# Fitting an antibody to a mixed-charge site on an S4 domain protein

The site on this RNA-binding S4 domain-containing protein from Sphingomonas poses an awkward chemical problem. An arginine and a glutamate lie close together, among strands and loops that also expose methionine, leucine and valine. A binder has to accommodate both charges while covering the nonpolar surface around them.

Target sequence: MSETIRIDKFLWFIRLARTRGLAQDIVAAGRMRVTGRIVERAHTAVRVGDVLTFPMHGRVRVIRVEMIPTRRGPAVEARACYTDLSPAPVPEGDHRDADLNGQA

Starting antibody Fv: VH: QVQLQESGPGLVKPSETLSLTCTVSGFSVSEYLLHWVRQAPGKGLEWLGVIEPNGKTRYNTPFTSRLTISVDTSKNQFSLKLSSVTAADTAVYYCARQDNGALDHWGQGTLVTVSS VL: EIVLTQSPDFQSVTPKEKVTITCRASQTVRYSLHWYQQKPDQSPKLLIKHISELQSGIPSRFSGSGSGTDFTLTINSLEAEDAATYYCQQSENGRYTFGQGTKLEIK

Folding the sequences together gives this model.
Amino acid sequence: MSETIRIDKFLWFIRLARTRGLAQDIVAAGRMRVTGRIVERAHTAVRVGDVLTFPMHGRVRVIRVEMIPTRRGPAVEARACYTDLSPAPVPEGDHRDADLNGQA
Amino acid sequence: QVQLQESGPGLVKPSETLSLTCTVSGFSVSEYLLHWVRQAPGKGLEWLGVIEPNGKTRYNTPFTSRLTISVDTSKNQFSLKLSSVTAADTAVYYCARQDNGALDHWGQGTLVTVSS
Amino acid sequence: EIVLTQSPDFQSVTPKEKVTITCRASQTVRYSLHWYQQKPDQSPKLLIKHISELQSGIPSRFSGSGSGTDFTLTINSLEAEDAATYYCQQSENGRYTFGQGTKLEIK
């Protein structure tokens, strides 16, 4: 028996979206993938091991599902549900060096 | 401050059930995915299974018929039972915590010998 | 099931040299590839998570790289205390497997 959850609920329960409406907007933007497949519907099933890739706040977010949540609980509970695999934000100093502008 | 400690009998007879408990401190068993891993003498690491904070389990395929992992939130412990043991189940058994996708803290391990 | 095959099984190495250990997966592993160190009679210790992210408290001479099915643990300028067995581990599909291990000895 494979446990799943709607992707819009998932994003909301794990606190990646502050509201369910925002979660639905993220899905509706049409740039989300679940393990390489483009997501078209807010009710797309998510299961353990899926990798969700989506743009958010000007960067690509990548998360792997670790467990299926049953509610929007405290932050520690939400963190148990996924692993954040997103590229690290460029630190302010490293960003300038990593831009390869050669600025002294 | 995060600690995990395995406990249980070091000797188990063939065909009986191996039973171990992991007592944790510095975190709650309700906050993390929790694993059992074993290592036969001179061999590599073998994943046995994981329990989620909600009590759901996932087991390595060879063990699905014999393995039970459970959690006792009131004692801040989780446990392993492995039924119908043979000499092949002789190993050091580790409990471990999953944080940020990896097993970041391990118990010291406990040797369980299966022998007549 | 994703099988991880490490290379070599055993290596005798000289201090201060660069050591490379490989881990090959039977299927693509996108992110969830981790490395552990186990010294004799000790528990495994997490070194690197998610291919290349160094765990807090681990010396910077350790690094990880790779993608797809081919992954590498590198020890730059080996120290005597690095004599240990090293394991890769994957959790790509919610199931967990370890490589068979690579034992490093100092010579």

All structures here are computed, and every effect on binding is judged from those models rather than measured. Residues are numbered sequentially along each chain, without an antibody numbering scheme.

## CDR-H2 and CDR-L3 at the charged pair

Q: In what direction, if any, would heavy-chain R58N move predicted binding to the target?

A: Downward. Heavy-chain Arg58, in CDR-H2, hydrogen bonds to the backbone of target Glu66. With asparagine, the complex cannot be modelled reliably, so the new contacts are unknown. The shorter side chain probably cannot reach that backbone. The starting design remains the best so far.

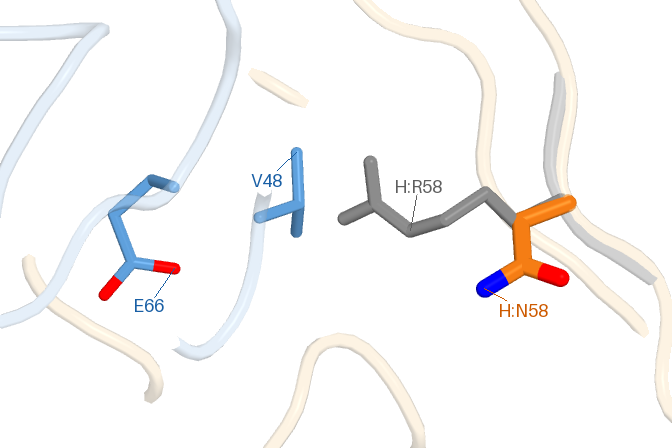
Heavy-chain R58N is laid onto the earlier design's pose, with the old side chain gray, the new one orange, and target Val48 and Glu66 blue. Throughout, dashed lines are the polar contacts of just the one model drawn; the description keeps to bonds found in a majority of the models.

Q: Would light-chain S91D be a gain or a loss for modelled binding?

A: A gain. Light-chain Ser91, in CDR-L3, hydrogen bonds through its backbone to target Arg64. Aspartate keeps that bond and adds a salt bridge to the same arginine, which seems to outweigh the cost of sitting near the negative target Glu66. Elsewhere, heavy-chain Asn54 now meets target Met67, and light-chain Ser32 rests against target Arg64. S91D is carried forward.

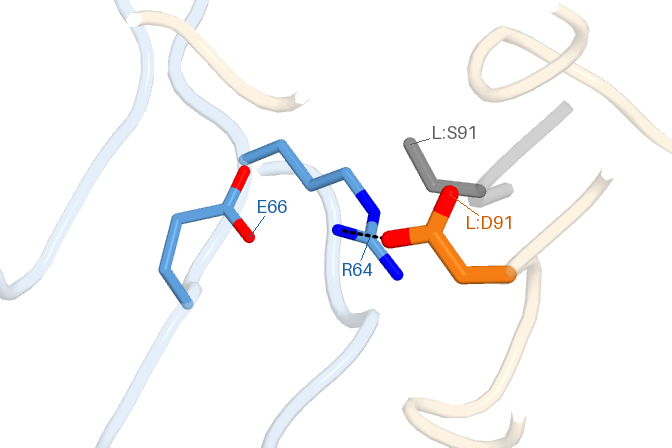
Light-chain S91D is shown with target Arg64 and Glu66.

## CDR-H1 and CDR-L2

Q: Where does the heavy-chain E31S design stand relative to the best design so far in predicted binding?

A: Ahead of it. Heavy-chain Glu31, in CDR-H1, lies against Val76 in a target helix, and serine does the same, so the contacts do not explain the improvement. One possibility is that a small neutral group is easier to place beside valine than a carboxylate, which prefers to stay hydrated. E31S is kept alongside light-chain S91D.

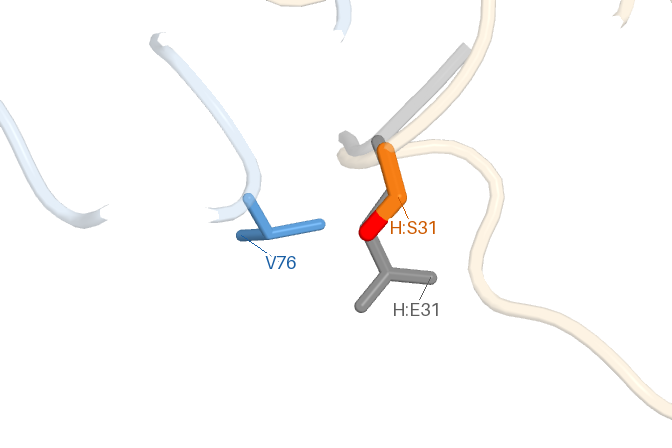
Heavy-chain E31S is shown with target Val76.

Q: Is light-chain E53Q predicted to compromise recognition of the target?

A: No, recognition is essentially unaffected. Neither glutamate nor glutamine at this CDR-L2 position makes a lasting contact with the target, which may be why removing the charge matters so little. Light-chain Glu53 stays.

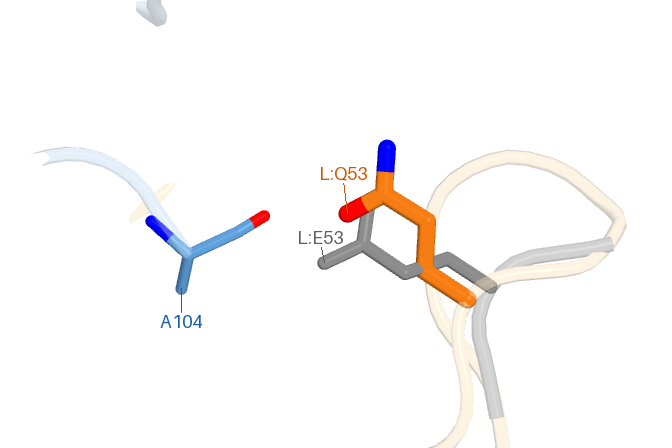
Light-chain E53Q is shown with target Ala104.

## CDR-H3 opposite target Glu66

Q: Which way, if at all, would heavy-chain Q98F move computed binding?

A: Upward. Heavy-chain Gln98 hydrogen bonds to target Glu66, whereas phenylalanine lays its ring against that residue. Glutamate has nonpolar methylene groups as well as a charged tip, and close packing may be worth more here than a hydrogen bond that water could also supply. Q98F joins the mutations carried forward.

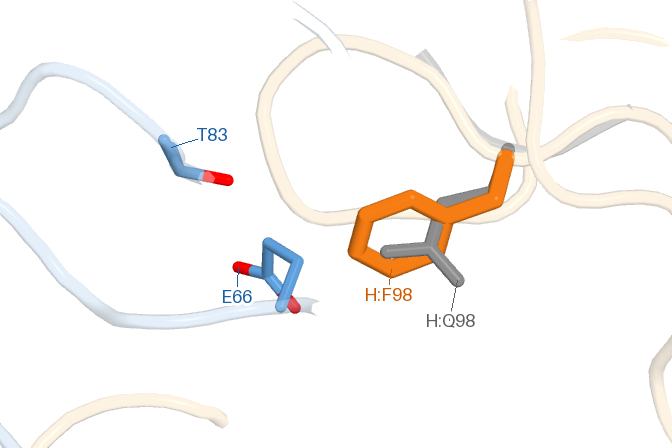
Heavy-chain Q98F is shown with target Glu66 and Thr83.

Q: Would heavy-chain F98A be a gain or a loss for predicted binding?

A: A loss, and a large one. Alanine removes the ring that rests on target Glu66, and the model finds no trustworthy placement for the antibody. A lone methyl group presumably leaves too much space unfilled. Heavy-chain Phe98 is retained.

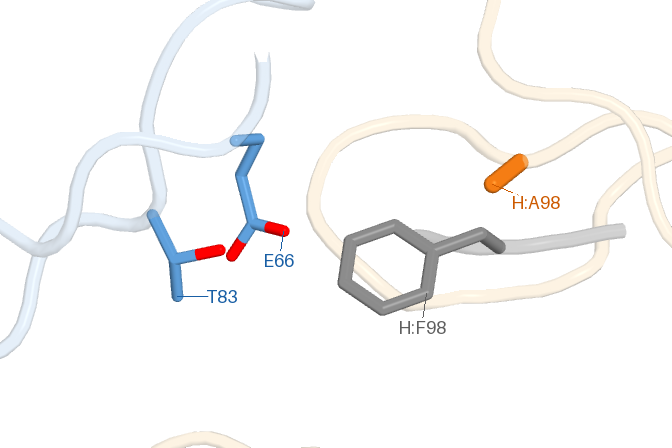
Heavy-chain F98A is shown with target Glu66 and Thr83.

## Across the light-chain loops

Q: Where does the light-chain S32W design stand against the best design so far in modelled binding?

A: Far behind it. In the best design so far, light-chain Ser32 of CDR-L1 hydrogen bonds to target Arg64. The tryptophan design yields no dependable structure. A likely reading is that the bulky indole crowds the arginine while also giving up the serine hydroxyl. Serine stays.

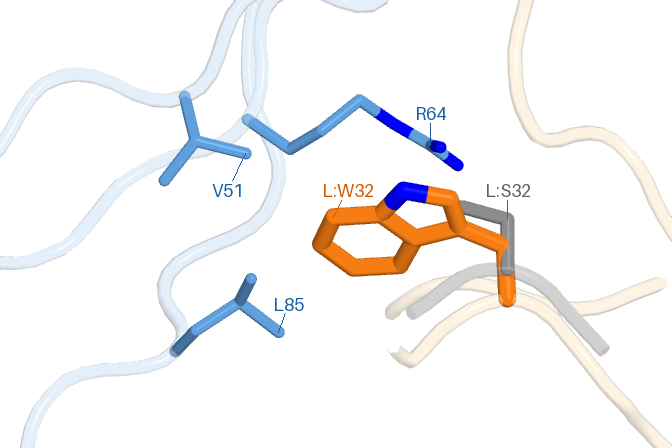
Light-chain S32W is shown with target Val51, Arg64 and Leu85.

Q: Does light-chain E53Q compromise predicted recognition now that heavy-chain Phe98 is present?

A: No, recognition is again about the same. This CDR-L2 position still has no consistent partner on the target, whether it carries the acid or the amide. The mutation is not carried forward.

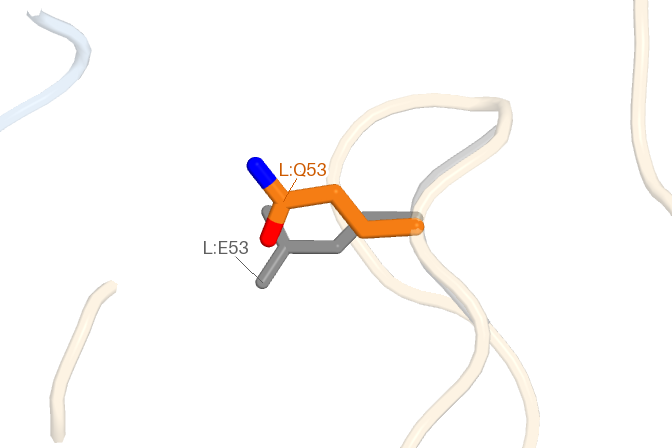
Light-chain E53Q is shown with no target residue close enough to be drawn.

Q: In what direction, if any, would light-chain R30L move expected binding?

A: Downward. Light-chain Arg30, in CDR-L1, leans on Thr35 in a target loop, while leucine holds no stable contact. Heavy-chain Lys56 gains packing against target Glu3, but the design still falls behind. The position seems to need arginine's reach or its charged end, and leucine offers neither. Arginine is kept.

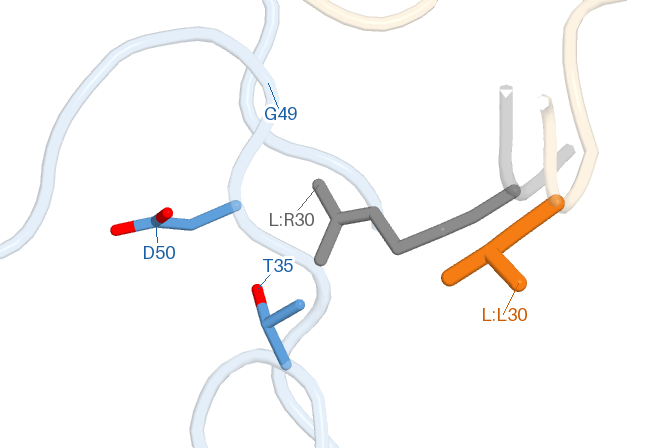
Light-chain R30L is shown with target Thr35, Gly49 and Asp50.

Q: Would light-chain E92A be a gain or a loss for computed binding?

A: A loss. Light-chain Glu92, in CDR-L3, hydrogen bonds through its backbone to target Arg64. Alanine loses that bond and only grazes target Gly49 and Arg64, although heavy-chain Lys56 again adds packing with target Glu3. Since alanine has the same backbone atoms, the glutamate side chain may help by positioning the loop. Glutamate stays.

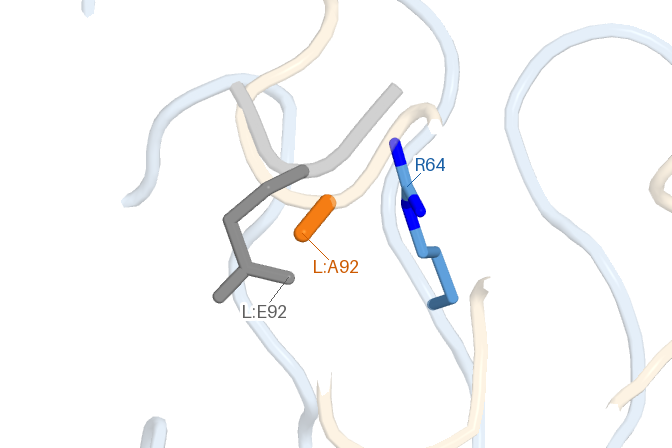
Light-chain E92A is shown with target Arg64.

## CDR-H3 and CDR-L1 around the target's strands

Q: Where does the heavy-chain F98R design stand relative to the best design so far in predicted binding?

A: Behind it. In place of the ring's packing, arginine forms a salt bridge with target Glu66, but it also brings positive charge close to target Arg64. Heavy-chain Leu33 loses its contact with target Ala80, and heavy-chain Arg58 loses its bond to the target Glu66 backbone. These costs appear to exceed the benefit of the bridge, even though light-chain Asp91 is no longer close to the like charge of target Glu66. Phenylalanine stays.

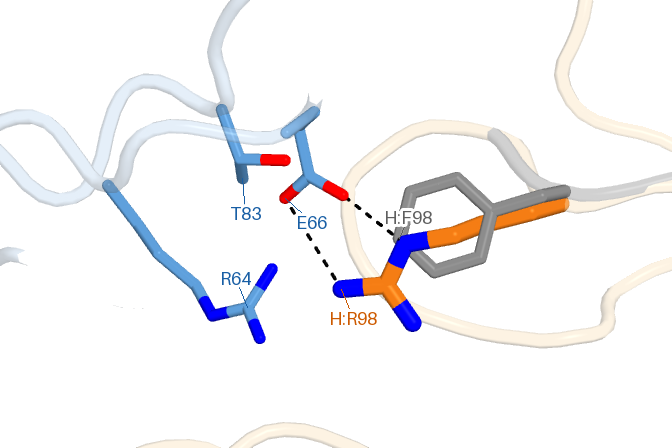
Heavy-chain F98R is shown with target Arg64, Glu66 and Thr83.

Q: Does light-chain S32Y compromise modelled recognition of the target?

A: Yes, severely. Tyrosine presses against target Arg64 but lacks the hydrogen bond that light-chain Ser32 makes to it. Together with the tryptophan result, this suggests that the space suits a small polar side chain and that an aromatic ring is a poor substitute. Serine is retained.

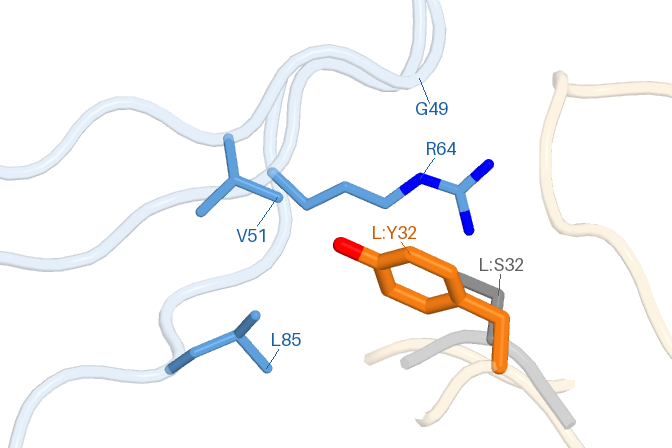
Light-chain S32Y is shown with target Gly49, Val51, Arg64 and Leu85.

Q: Which way, if at all, would light-chain R30G move predicted binding?

A: Sharply downward. Glycine loses the arginine's contact with target Thr35 and finds no steady replacement. The antibody shifts on the target, and heavy-chain Lys56 loses its hydrogen bond to the backbone of target Ile68. Removing the side chain entirely may also loosen CDR-L1, which would explain a greater cost than with leucine. Light-chain Arg30 stays.

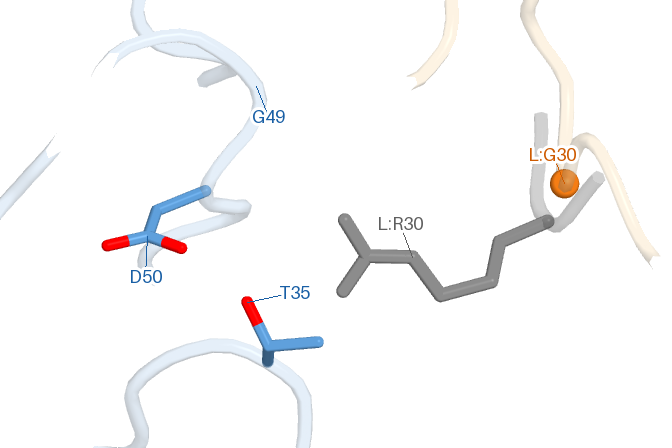
Light-chain R30G is shown with target Thr35, Gly49 and Asp50.

Q: Would light-chain Y31F be a gain or a loss for expected binding?

A: Neither one. Light-chain Tyr31, in CDR-L1, sits against target Leu85. Phenylalanine keeps that contact and also meets target Val51, with no clear benefit. The ring they share probably does the work on this nonpolar patch, leaving the hydroxyl dispensable. The best design so far keeps tyrosine.

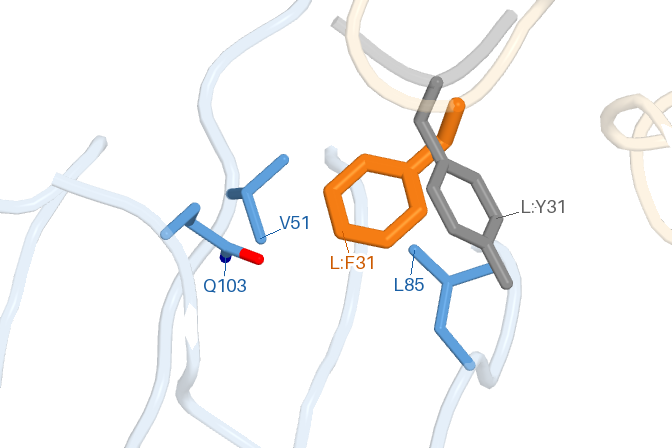
Light-chain Y31F is shown with target Val51, Leu85 and Gln103.

Q: Where does the heavy-chain N100T design stand against the best design so far in computed binding?

A: About level with it. Heavy-chain Asn100, in CDR-H3, only brushes target Thr83, and threonine does likewise. Exchanging small polar side chains at so light a contact apparently changes little. Asparagine stays.

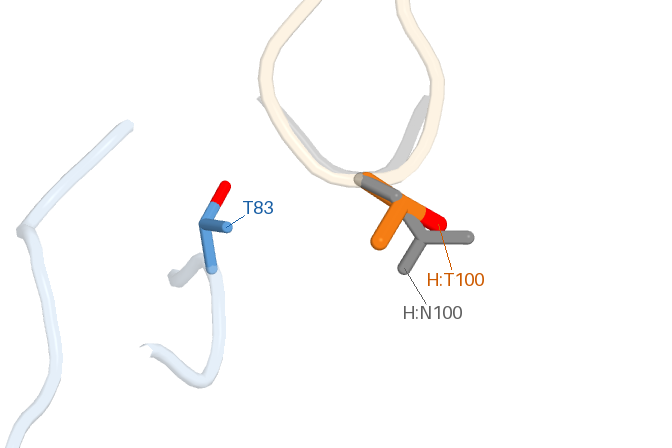
Heavy-chain N100T is shown with target Thr83.

Q: Is heavy-chain F98Y predicted to compromise recognition of the target?

A: Yes, recognition suffers. Tyrosine lies against target Glu66 as phenylalanine does and adds hydrogen bonds to target Arg64 and Glu66. Heavy-chain Lys56 also gains packing with target Glu3, so the contacts alone do not explain the decline. Perhaps the new bonds fail to repay the cost of stripping water from the hydroxyl, which would fit the poorer showing of glutamine and arginine here. Heavy-chain Phe98 is kept.

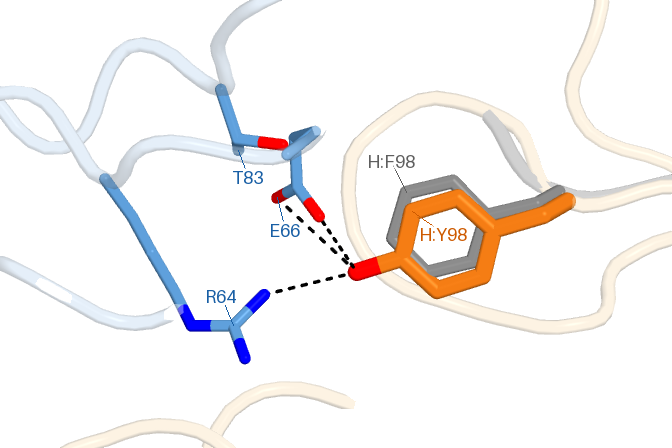
Heavy-chain F98Y is shown with target Arg64, Glu66 and Thr83.

## The whole interface

The best design overall combines light-chain S91D with heavy-chain E31S and Q98F. It is predicted to bind far better than the starting design, and its interface is modelled with moderate confidence.

Its sequence: VH: QVQLQESGPGLVKPSETLSLTCTVSGFSVSSYLLHWVRQAPGKGLEWLGVIEPNGKTRYNTPFTSRLTISVDTSKNQFSLKLSSVTAADTAVYYCARFDNGALDHWGQGTLVTVSS VL: EIVLTQSPDFQSVTPKEKVTITCRASQTVRYSLHWYQQKPDQSPKLLIKHISELQSGIPSRFSGSGSGTDFTLTINSLEAEDAATYYCQQDENGRYTFGQGTKLEIK

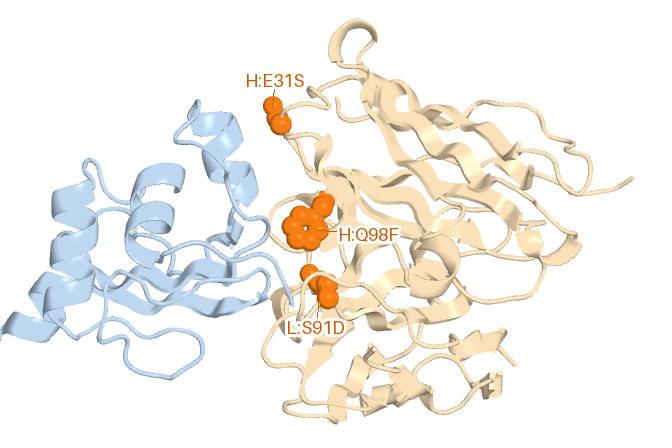
The whole final complex is shown with the target pale blue, the binder pale orange, and the side chains that differ from the start as orange spheres.

The predictions favor different treatment for the target's neighboring charges. Target Arg64 is best met by polar light-chain groups: a salt bridge from Asp91, backbone hydrogen bonds from Asp91 and Glu92, and a hydrogen bond from the small Ser32. Target Glu66 is best met by nonpolar packing from heavy-chain Phe98, with heavy-chain Leu33 alongside and the long heavy-chain Arg58 reaching the target backbone.

Around this center, the models favor light-chain Arg30 against target Thr35 and serine over glutamate at heavy-chain position 31. Tyrosine and phenylalanine serve about equally at light-chain position 31, against target Leu85. Heavy-chain Glu52, Pro53 and Asn54 cover target Met67, heavy-chain Lys56 engages target Glu3 and Ile68, and the backbone of heavy-chain Gly101 bonds to target Thr83, though no mutation tests these residues. Light-chain position 53 and heavy-chain position 100 tolerate the conservative changes tried.

The predictions argue against bulky aromatics at light-chain position 32 and against shortening heavy-chain Arg58, light-chain Arg30 or light-chain Glu92. At heavy-chain position 98, they favor a plain aromatic ring over a tiny, polar or positive side chain, even one that offers extra hydrogen bonds or a salt bridge.